# Fitting a helical minibinder to the strands of a DUF333 protein

The starting design is a 78-residue helical minibinder that rests its third and fourth helices against the strands of a bacterial DUF333 domain-containing protein. Nothing here was measured experimentally: the structures and the effects on binding are all computational predictions.

Target sequence: MRLILTLLTVGFCLAAPGAQAQSLANPASVNCGQKSGRLQIERRPDGGEYGVCVFVDNYQCEEWALFRGECPVGGLRVTGYVTPAARFCAITGGRYAVVSNSGSTSEQGVCALPGGKACNADAYYTGRCGR

Starting design: QSSDERIREKLRQIADAGESFEEMRERLRAILAQHGPNMSPDVREVLEFLLEKAEQREDSDESFDDLINALDVIIELL

Backbone model:
């Protein structure tokens, strides 16, 4: 006499799975999490993948630029970079300057990289110019 | 220092010169013609890109300011 009711609490699919990409942890990805960022994997048009560390208010750093101190902890405001190439230049630690079609989707510019190399910003973003 | 410092000074003179868009284009052409073989390839390619866009763009204060700002970015590398 007497049932013991085992309530297994179903626990717990309540955590929203804003799941991180499943790349094996590298030092830069670990550092992103330690700095309270969320890693997102992005792909350049040439097929190259890169990690973006995303902070509050969508501030961003590329994960290796953050690791090297070329992009500040807490990230950069990206709303002023109107093209993917402009944003990529900035979050990878480069200094971006507009050359033509400012503020449009056809904007072109230059990227001055850490270490002193200059690139056409679209060439940099498409892997035709780089460190 | 040496040749980079010279190229930097010539580019600085363009940035500081008068407001003529045509004068900027002419001086940038001359620098590329005279110093292009002695520039690093990446700097030369970017200056050629700037000149191409300077030749294509409408003459305006905004276009001129954009190109001067881009020159300033390149000058800081040299």
């Amino acid at each position: 006499m007497r049932l013991i009711l085992t309530l297994l609490t179903v626990g717990f699919c309540l955590a929203a799975p804003g799941a991180q990409a499943q790349s094996l942890a590298n030092p830069a990805s670990v550092n992103c999490g330690q700095k309270s960022g969320r890693l997102q994997i992005e792909r350049r048009p040439d097929g190259g993948e890169y990690g973006v560390c995303v902070f509050v208010d969508n501030y961003q750093c590329e994960e290796w630029a953050l690791f090297r101190g070329e992009c500040p902890v807490g990230g950069l405001r990206v709303t002023g970079y109107v093209t993917p190439a402009a944003r990529f230049c900035a979050i990878t630690g480069g200094r971006y300057a507009v050359v033509s079609n400012s503020g449009s989707t056809s904007e072109q510019g230059v990227c001055a990289l850490p270490g002193g190399k200059a690139c056409n910003a679209d060439a940099y973003y498409t892997g035709r110019c780089g460190r | 220092q040496s040749s980079d410092e010279r190229i930097r000074e010539k580019l600085r003179q363009i940035a500081d010169a008068g407001e003529s868009f045509e004068e900027m284009r002419e001086r940038l052409r001359a620098i590329l013609a005279q110093h292009g073989p002695n520039m690093s390839p990446d700097v030369r390619e970017v200056l050629e890109f700037l000149l191409e866009k300077a030749e294509q763009r409408e003459d305006s204060d905004e276009s001129f300011d954009d190109l001067i700002n881009a020159l300033d970015v390149i000058i800081e590398l040299l």

Helix 3 of the binder lays V46, F49 and L50 over a largely nonpolar target patch that includes V99, V110 and A118. On either side, the binder's D42 and K53 make hydrogen bonds, as does R57 in the following loop. Helix 4 runs alongside, touching the target through D66, V73 and L77.

Each candidate is built on and compared with the reference, the best design so far, which at first is the starting design.

## The faces of helices 3 and 4

The first candidate is K53N. In the reference, this lysine lies against target V99 and S100 and hydrogen-bonds to target Q108. When K53N is modeled, the complex is strongly destabilized. No reliable binding arrangement emerges. Lysine offers a long nonpolar stem and a polar tip, and asparagine is probably too short to do both jobs.

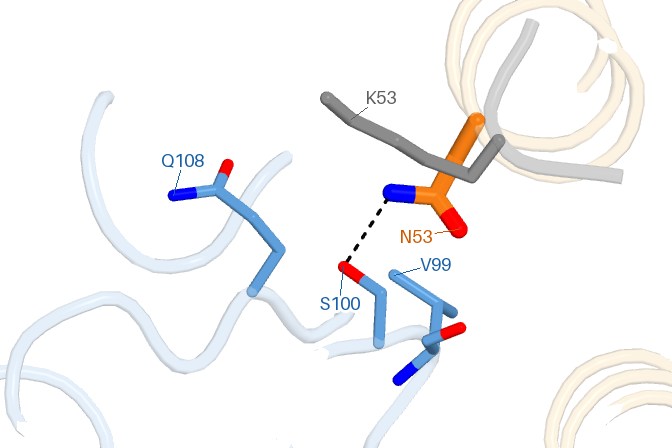
K53N beside target V99, S100 and Q108, with the old side chain in gray, the new one in orange and target residues in blue. In every panel, a dashed line is a polar contact in that particular model; only those that persist from model to model count as bonds in the text.

D42E lengthens an aspartate that touches target K117 and hydrogen-bonds to the backbone of target A118. The predicted binding outlook is strongly negative. Glutamate still touches K117, but the hydrogen bond is gone. The charge is unchanged, so the likely problem is reach: an extra methylene puts the carboxylate out of register with the backbone.

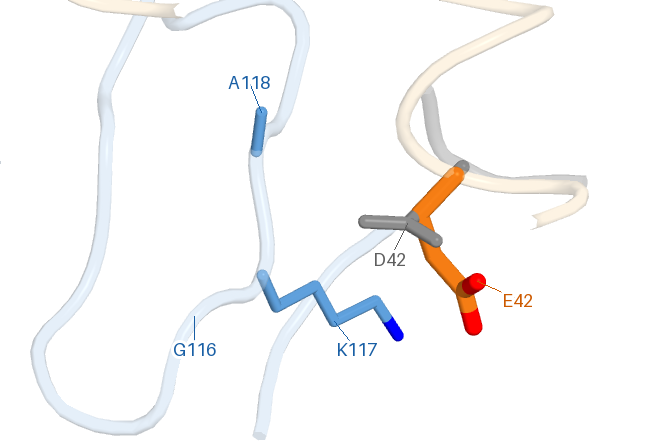
D42E near target G116, K117 and A118.

F49A/V73I alters both helices. F49 covers target V99, Q108, V110 and N120, while V73 sits on target R95 and A97. With the pair applied, predicted binding is greatly reduced. The binder settles differently, with A49 making no lasting contact and I73 moving to target V110, A118, C119 and N120. Losing the broad aromatic ring is a plausible cause, though the substitutions are not separated here.

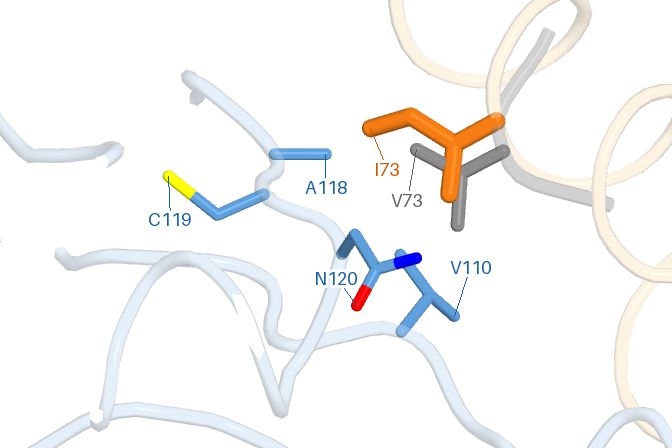
V73I near target V110, A118, C119 and N120, with the old binder laid onto the new pose.

V73Y/L77W puts large aromatics on helix 4, replacing the valine over target R95 and A97 and the leucine against target A112, G116 and A118. In the model, the complex is severely destabilized and has no dependable pose. Together, the rings may be too bulky to let the helix lie close to the strands.

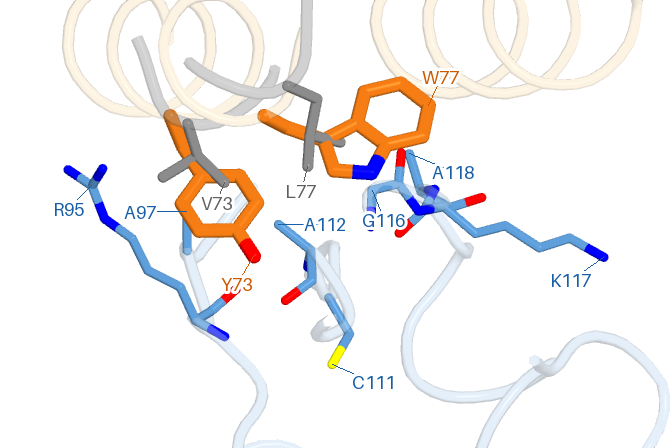
V73Y/L77W laid onto the earlier design's pose, near target R95, A97, C111, A112 and G116 to A118.

Next comes L50Q/A70V. L50 rests on target V99, and A70 only grazes target A97, V98, V99 and V110. The computed outlook is very unfavorable. The binder shifts, leaving Q50 brushing target A112 and G116 and V70 against target A118. A polar amide on a nonpolar patch could be responsible, as could added bulk where alanine fitted.

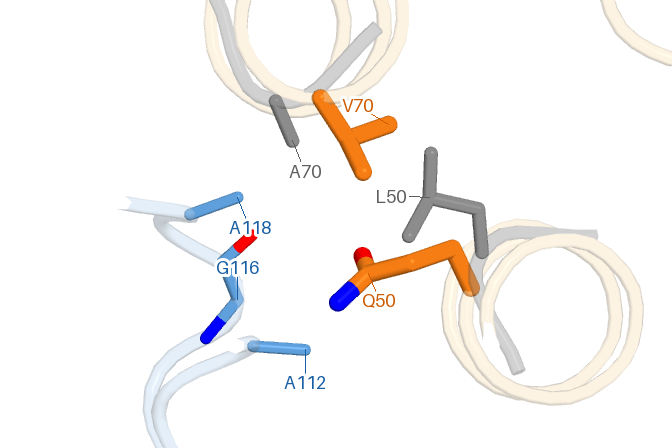
L50Q/A70V near target A112, G116 and A118, with the old binder laid onto the new pose.

## The connecting loop and the nonpolar patch

D59N removes a negative charge from the loop between helices 3 and 4, at a position with no steady target contact. With it applied, binding is predicted to be enhanced, and D59N becomes part of the reference. N59 does not engage the target either, but the binder's L67 now packs against target V99. The loop may let helix 4 settle a little differently, although the contacts do not establish how.

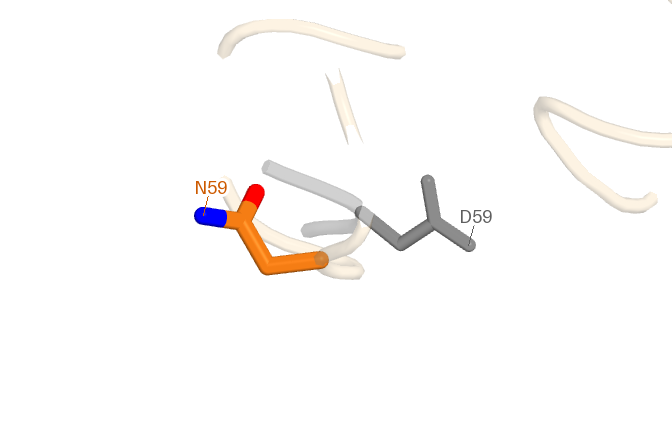
D59N, with no target residue close enough to draw.

D42E is now tried on this new reference, where the aspartate still touches target K117 and bonds to the target's A118 backbone. The modeled complex is again strongly destabilized. Glutamate trades those contacts for one with target C129, and the binder's F49 loses touch with target N120. The same result in both backgrounds suggests that aspartate's length matters.

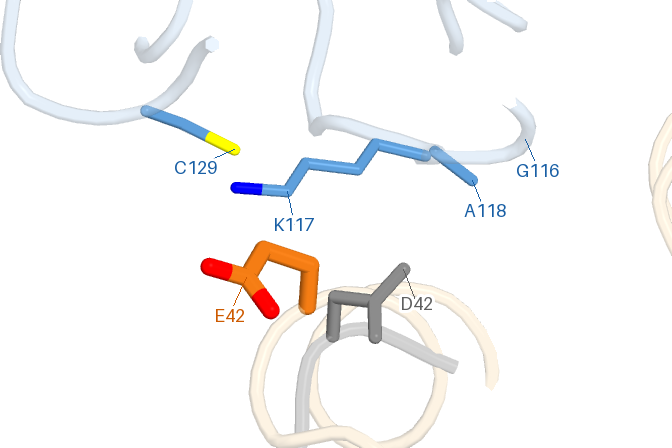
D42E with target G116, K117, A118 and C129.

V46I/L67Y enlarges the valine on target V110, A118 and C119 and the leucine on target V99. The binding outlook is likely negative. Both new residues keep those partners, and the binder even adds contacts: F49 with target G109, I74 with target V110, and a salt bridge from D42 to target K117. However, D42 loses its hydrogen bond to the A118 backbone. The extra bulk may displace that bond, and the additional contacts apparently do not compensate.

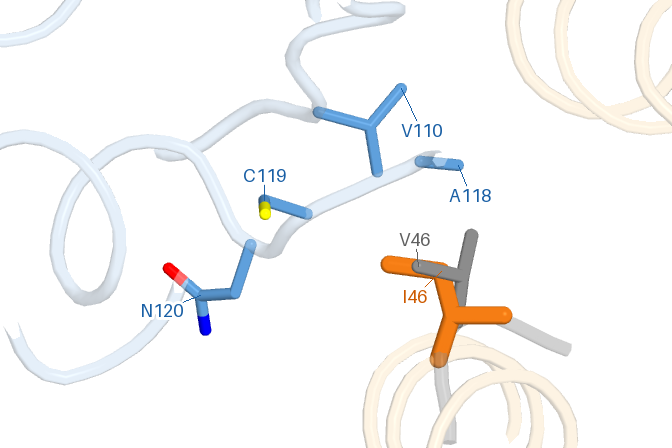
V46I against target V110, A118, C119 and N120.

F49R/L67T replaces the ring spanning target V99, Q108, V110 and N120, along with the leucine that also meets V99. Predicted binding falls sharply. The binder adopts another pose, with R49 near the like-charged target R95 and T67 making no stable contact. Both substitutions take hydrophobic cover away from V99, which may explain the move.

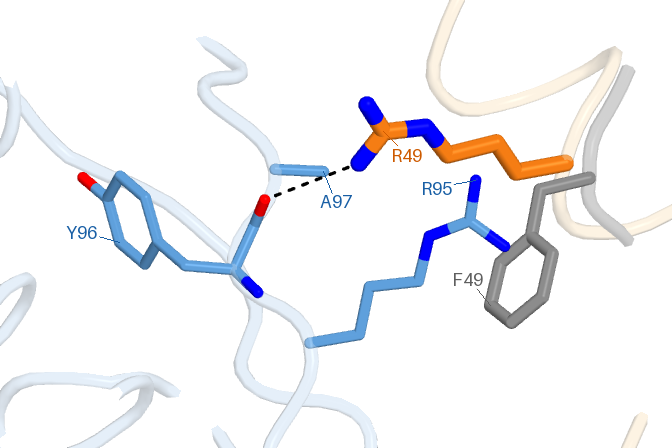
F49R near target R95, Y96 and A97, with the old binder laid onto the new pose.

A70F puts a ring in place of the alanine that skims target A97, V98, V99 and V110. When it is modeled, the complex is destabilized. F70 finds target V110 and A118, but with the binder repositioned. The earlier candidate containing valine here also moved, so the original pose probably has room only for a small side chain.

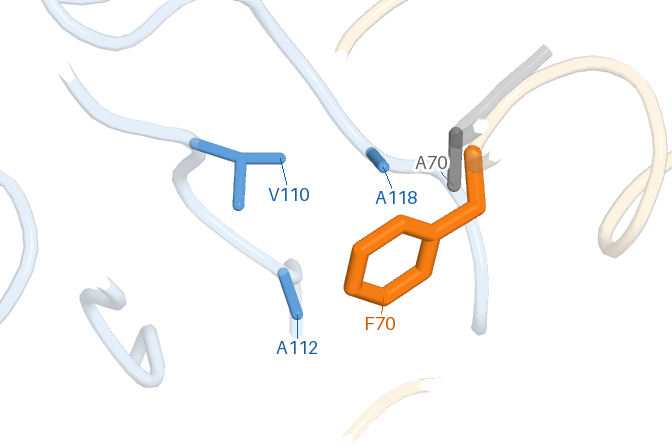
A70F near target V110, A112 and A118, with the old binder laid onto the new pose.

## Helix 2 and the flanks of the site

H35E changes a helix 2 histidine that has no regular contact with the target. The predicted outlook is positive, and the reference now carries D59N/H35E. Glutamate makes no steady contact either, so the interface does not explain the gain. An effect on the binder's own fold or overall charge is possible.

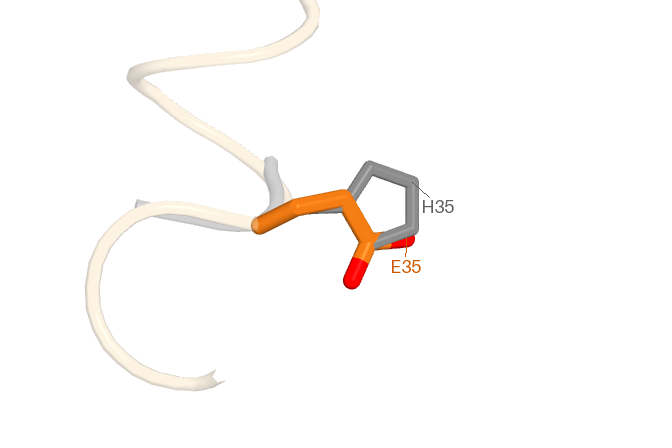
H35E, with no target residue within drawing range.

D66Q swaps the aspartate lying against target V98 for a longer, neutral side chain. With it applied, binding is presumably reduced. Q66 hydrogen-bonds to target S102 in place of the V98 contact. The binder's L77 gains target K117, while its K53 loses target S100. The new bond to a target loop seems a poor trade for the original packing.

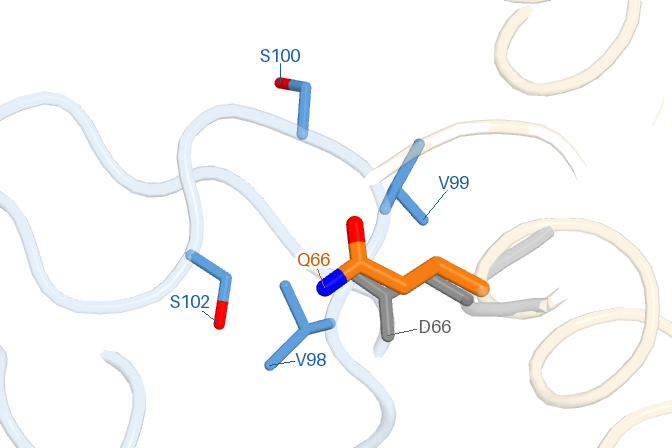
D66Q beside target V98, V99, S100 and S102.

V73F is a lone substitution of the valine on target R95 and A97. The complex is predicted to be destabilized. The ring keeps those partners and adds target Y96, V110 and A112, yet the binder's D66 leaves target V98 and its L77 leaves target G116 and A118. Phenylalanine probably props helix 4 away from the surface. The candidates with isoleucine or tyrosine here also fared badly, though each had another substitution.

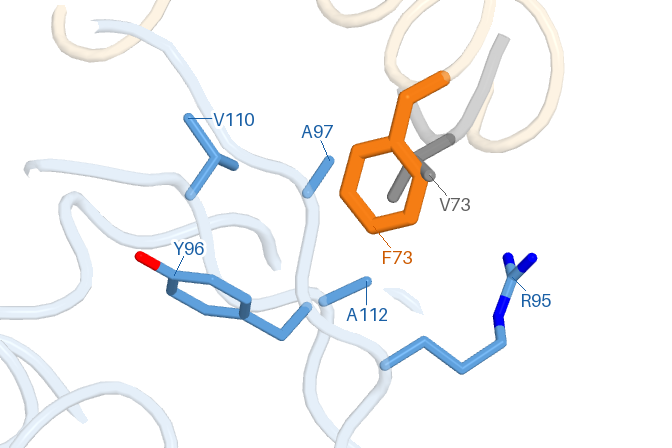
V73F among target R95, Y96, A97, V110 and A112.

L50E introduces an acid where leucine meets target V99. Its computed binding outlook is strongly negative. The model finds no convincing placement for the binder. Burying a carboxylate against valine would cost it water without supplying a partner, and the earlier result with glutamine also fits a preference for nonpolar residues here.

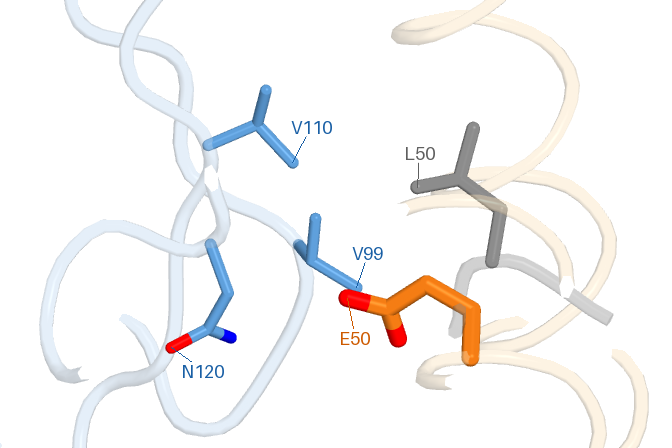
L50E near target V99, V110 and N120.

E62D shortens a helix 4 glutamate that only brushes target S102. Binding is presumably maintained, and the reference stays as it is. Aspartate makes no persistent contact, which suggests that the glancing touch contributes little.

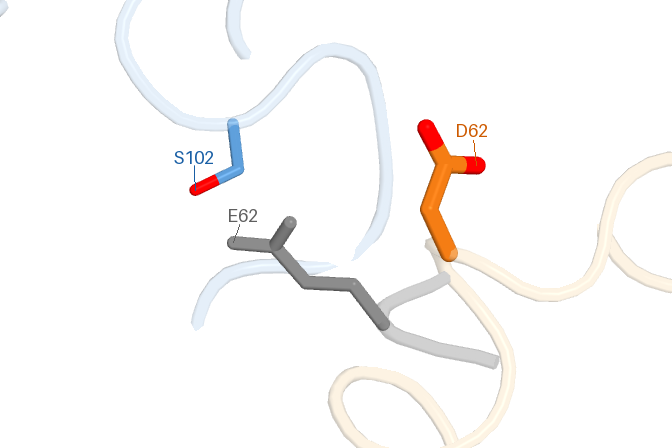
E62D near target S102.

## The center of the interface and its surroundings

F49R now appears alone, replacing the ring over target V99, Q108, V110 and N120 while L67 stays in place. When it is modeled, the complex is heavily destabilized. The binder again takes a different pose, with R49 against the positively charged target R95. This substitution is therefore enough for a large predicted loss without L67T, probably because a charged, flexible chain cannot replace a flat hydrophobic surface.

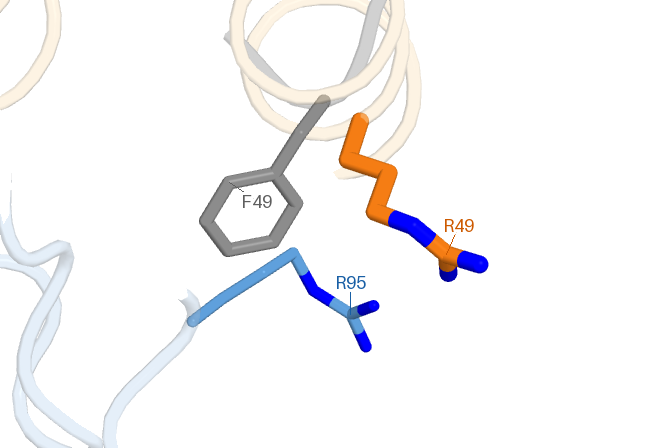
F49R beside target R95, with the old binder laid onto the new pose.

I31L exchanges a helix 2 isoleucine, which has no sustained target contact, for its isomer. The binding outlook is likely neutral, and the substitution is not kept. Leucine also stays clear of the target, and its similar size and chemistry probably leave the fold much as it was.

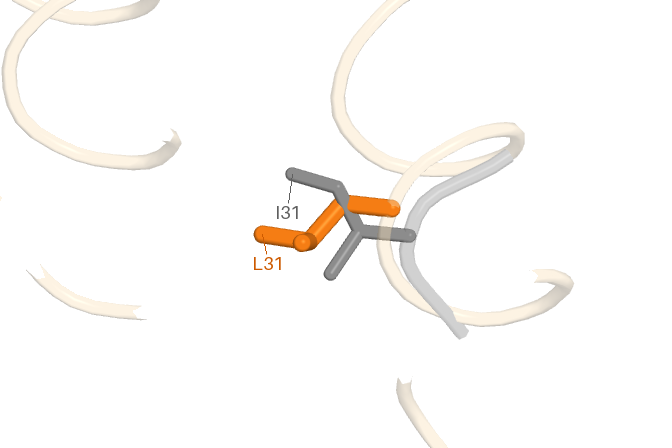
I31L, with no target residue near enough to show.

L50I/E76D changes the leucine on target V99 and a helix 4 glutamate that just reaches target R95. With both applied, predicted binding is enhanced, and the pair joins the reference. D76 forms a salt bridge with R95, while I50 touches V99 only lightly. The shorter acid may hold its charge in a better position, and isoleucine keeps position 50 nonpolar. The salt bridge is an appealing explanation, but neither substitution is tested alone.

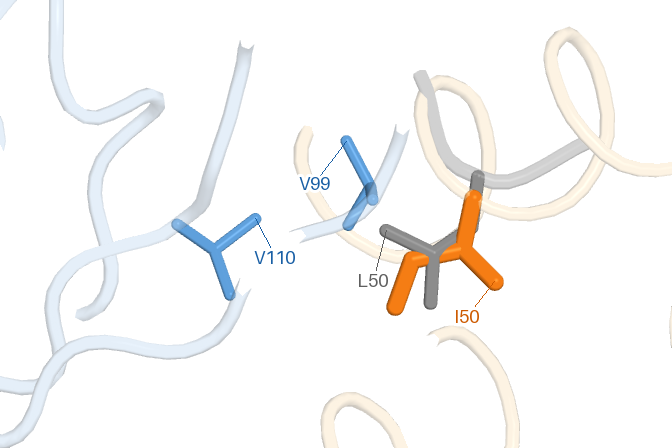
L50I near target V99 and V110.

F49K/D76N replaces the ring on target V99, Q108, V110 and N120 and neutralizes the aspartate paired with target R95. The modeled complex is greatly destabilized. No trustworthy pose remains. The candidate gives up both aromatic packing and a charge pair, so the cost of each is unknown, though it agrees with every other replacement of F49.

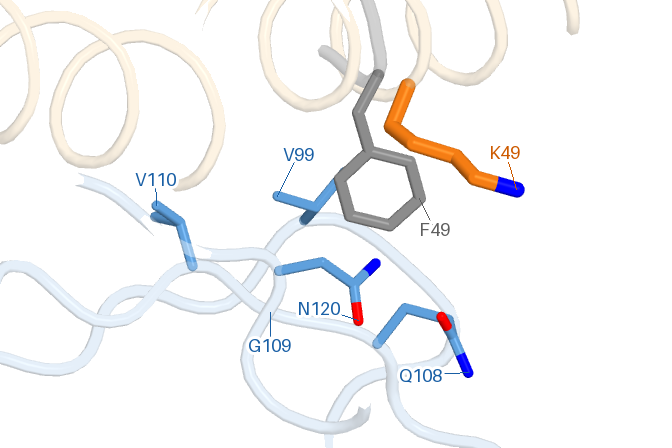
F49K with target V99, Q108, G109, V110 and N120.

## What this target wants from a binder

The best design overall carries H35E/L50I/D59N/E76D. It has a confidently modeled interface and is predicted to bind far better than the starting design.

Final design: QSSDERIREKLRQIADAGESFEEMRERLRAILAQEGPNMSPDVREVLEFILEKAEQRENSDESFDDLINALDVIIDLL

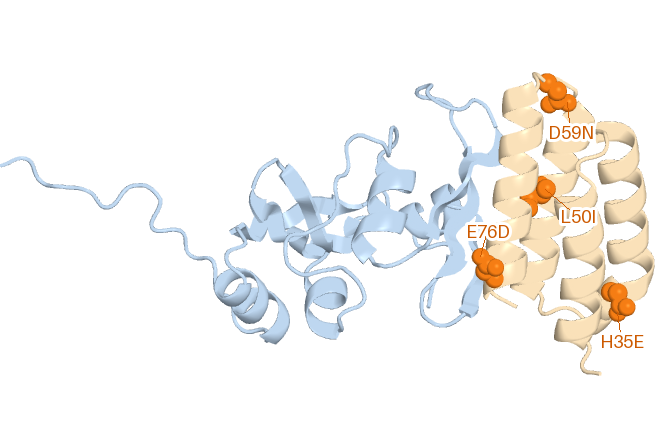
The whole final complex, with the target in pale blue, the binder in pale orange and the side chains that differ from the start as orange spheres.

The predictions favor a close-fitting hydrophobic center. On the binder, that means phenylalanine at 49 across target V99 and V110, valine at 46 over target V110, A118 and C119, and leucine at 67 on target V99. Position 50 does best with leucine or isoleucine. Helix 4 appears to need a low profile, with alanine at 70 and valine at 73, so that L77 can reach target A112, G116 and A118.

Around that center, the models favor polar side chains of the right length: aspartate at 42 for the target's A118 backbone, lysine at 53 for target Q108, and aspartate at 66 against target V98. Aspartate at 76, introduced together with I50, pairs with target R95. Away from the interface, E35 and N59 help for reasons that remain uncertain.

The predictions argue against putting charge at 49 or 50, lengthening D42, shortening K53, or crowding helix 4 with aromatic rings. On this surface, a larger side chain can add contacts and still weaken modeled binding, apparently by dislodging those already in place.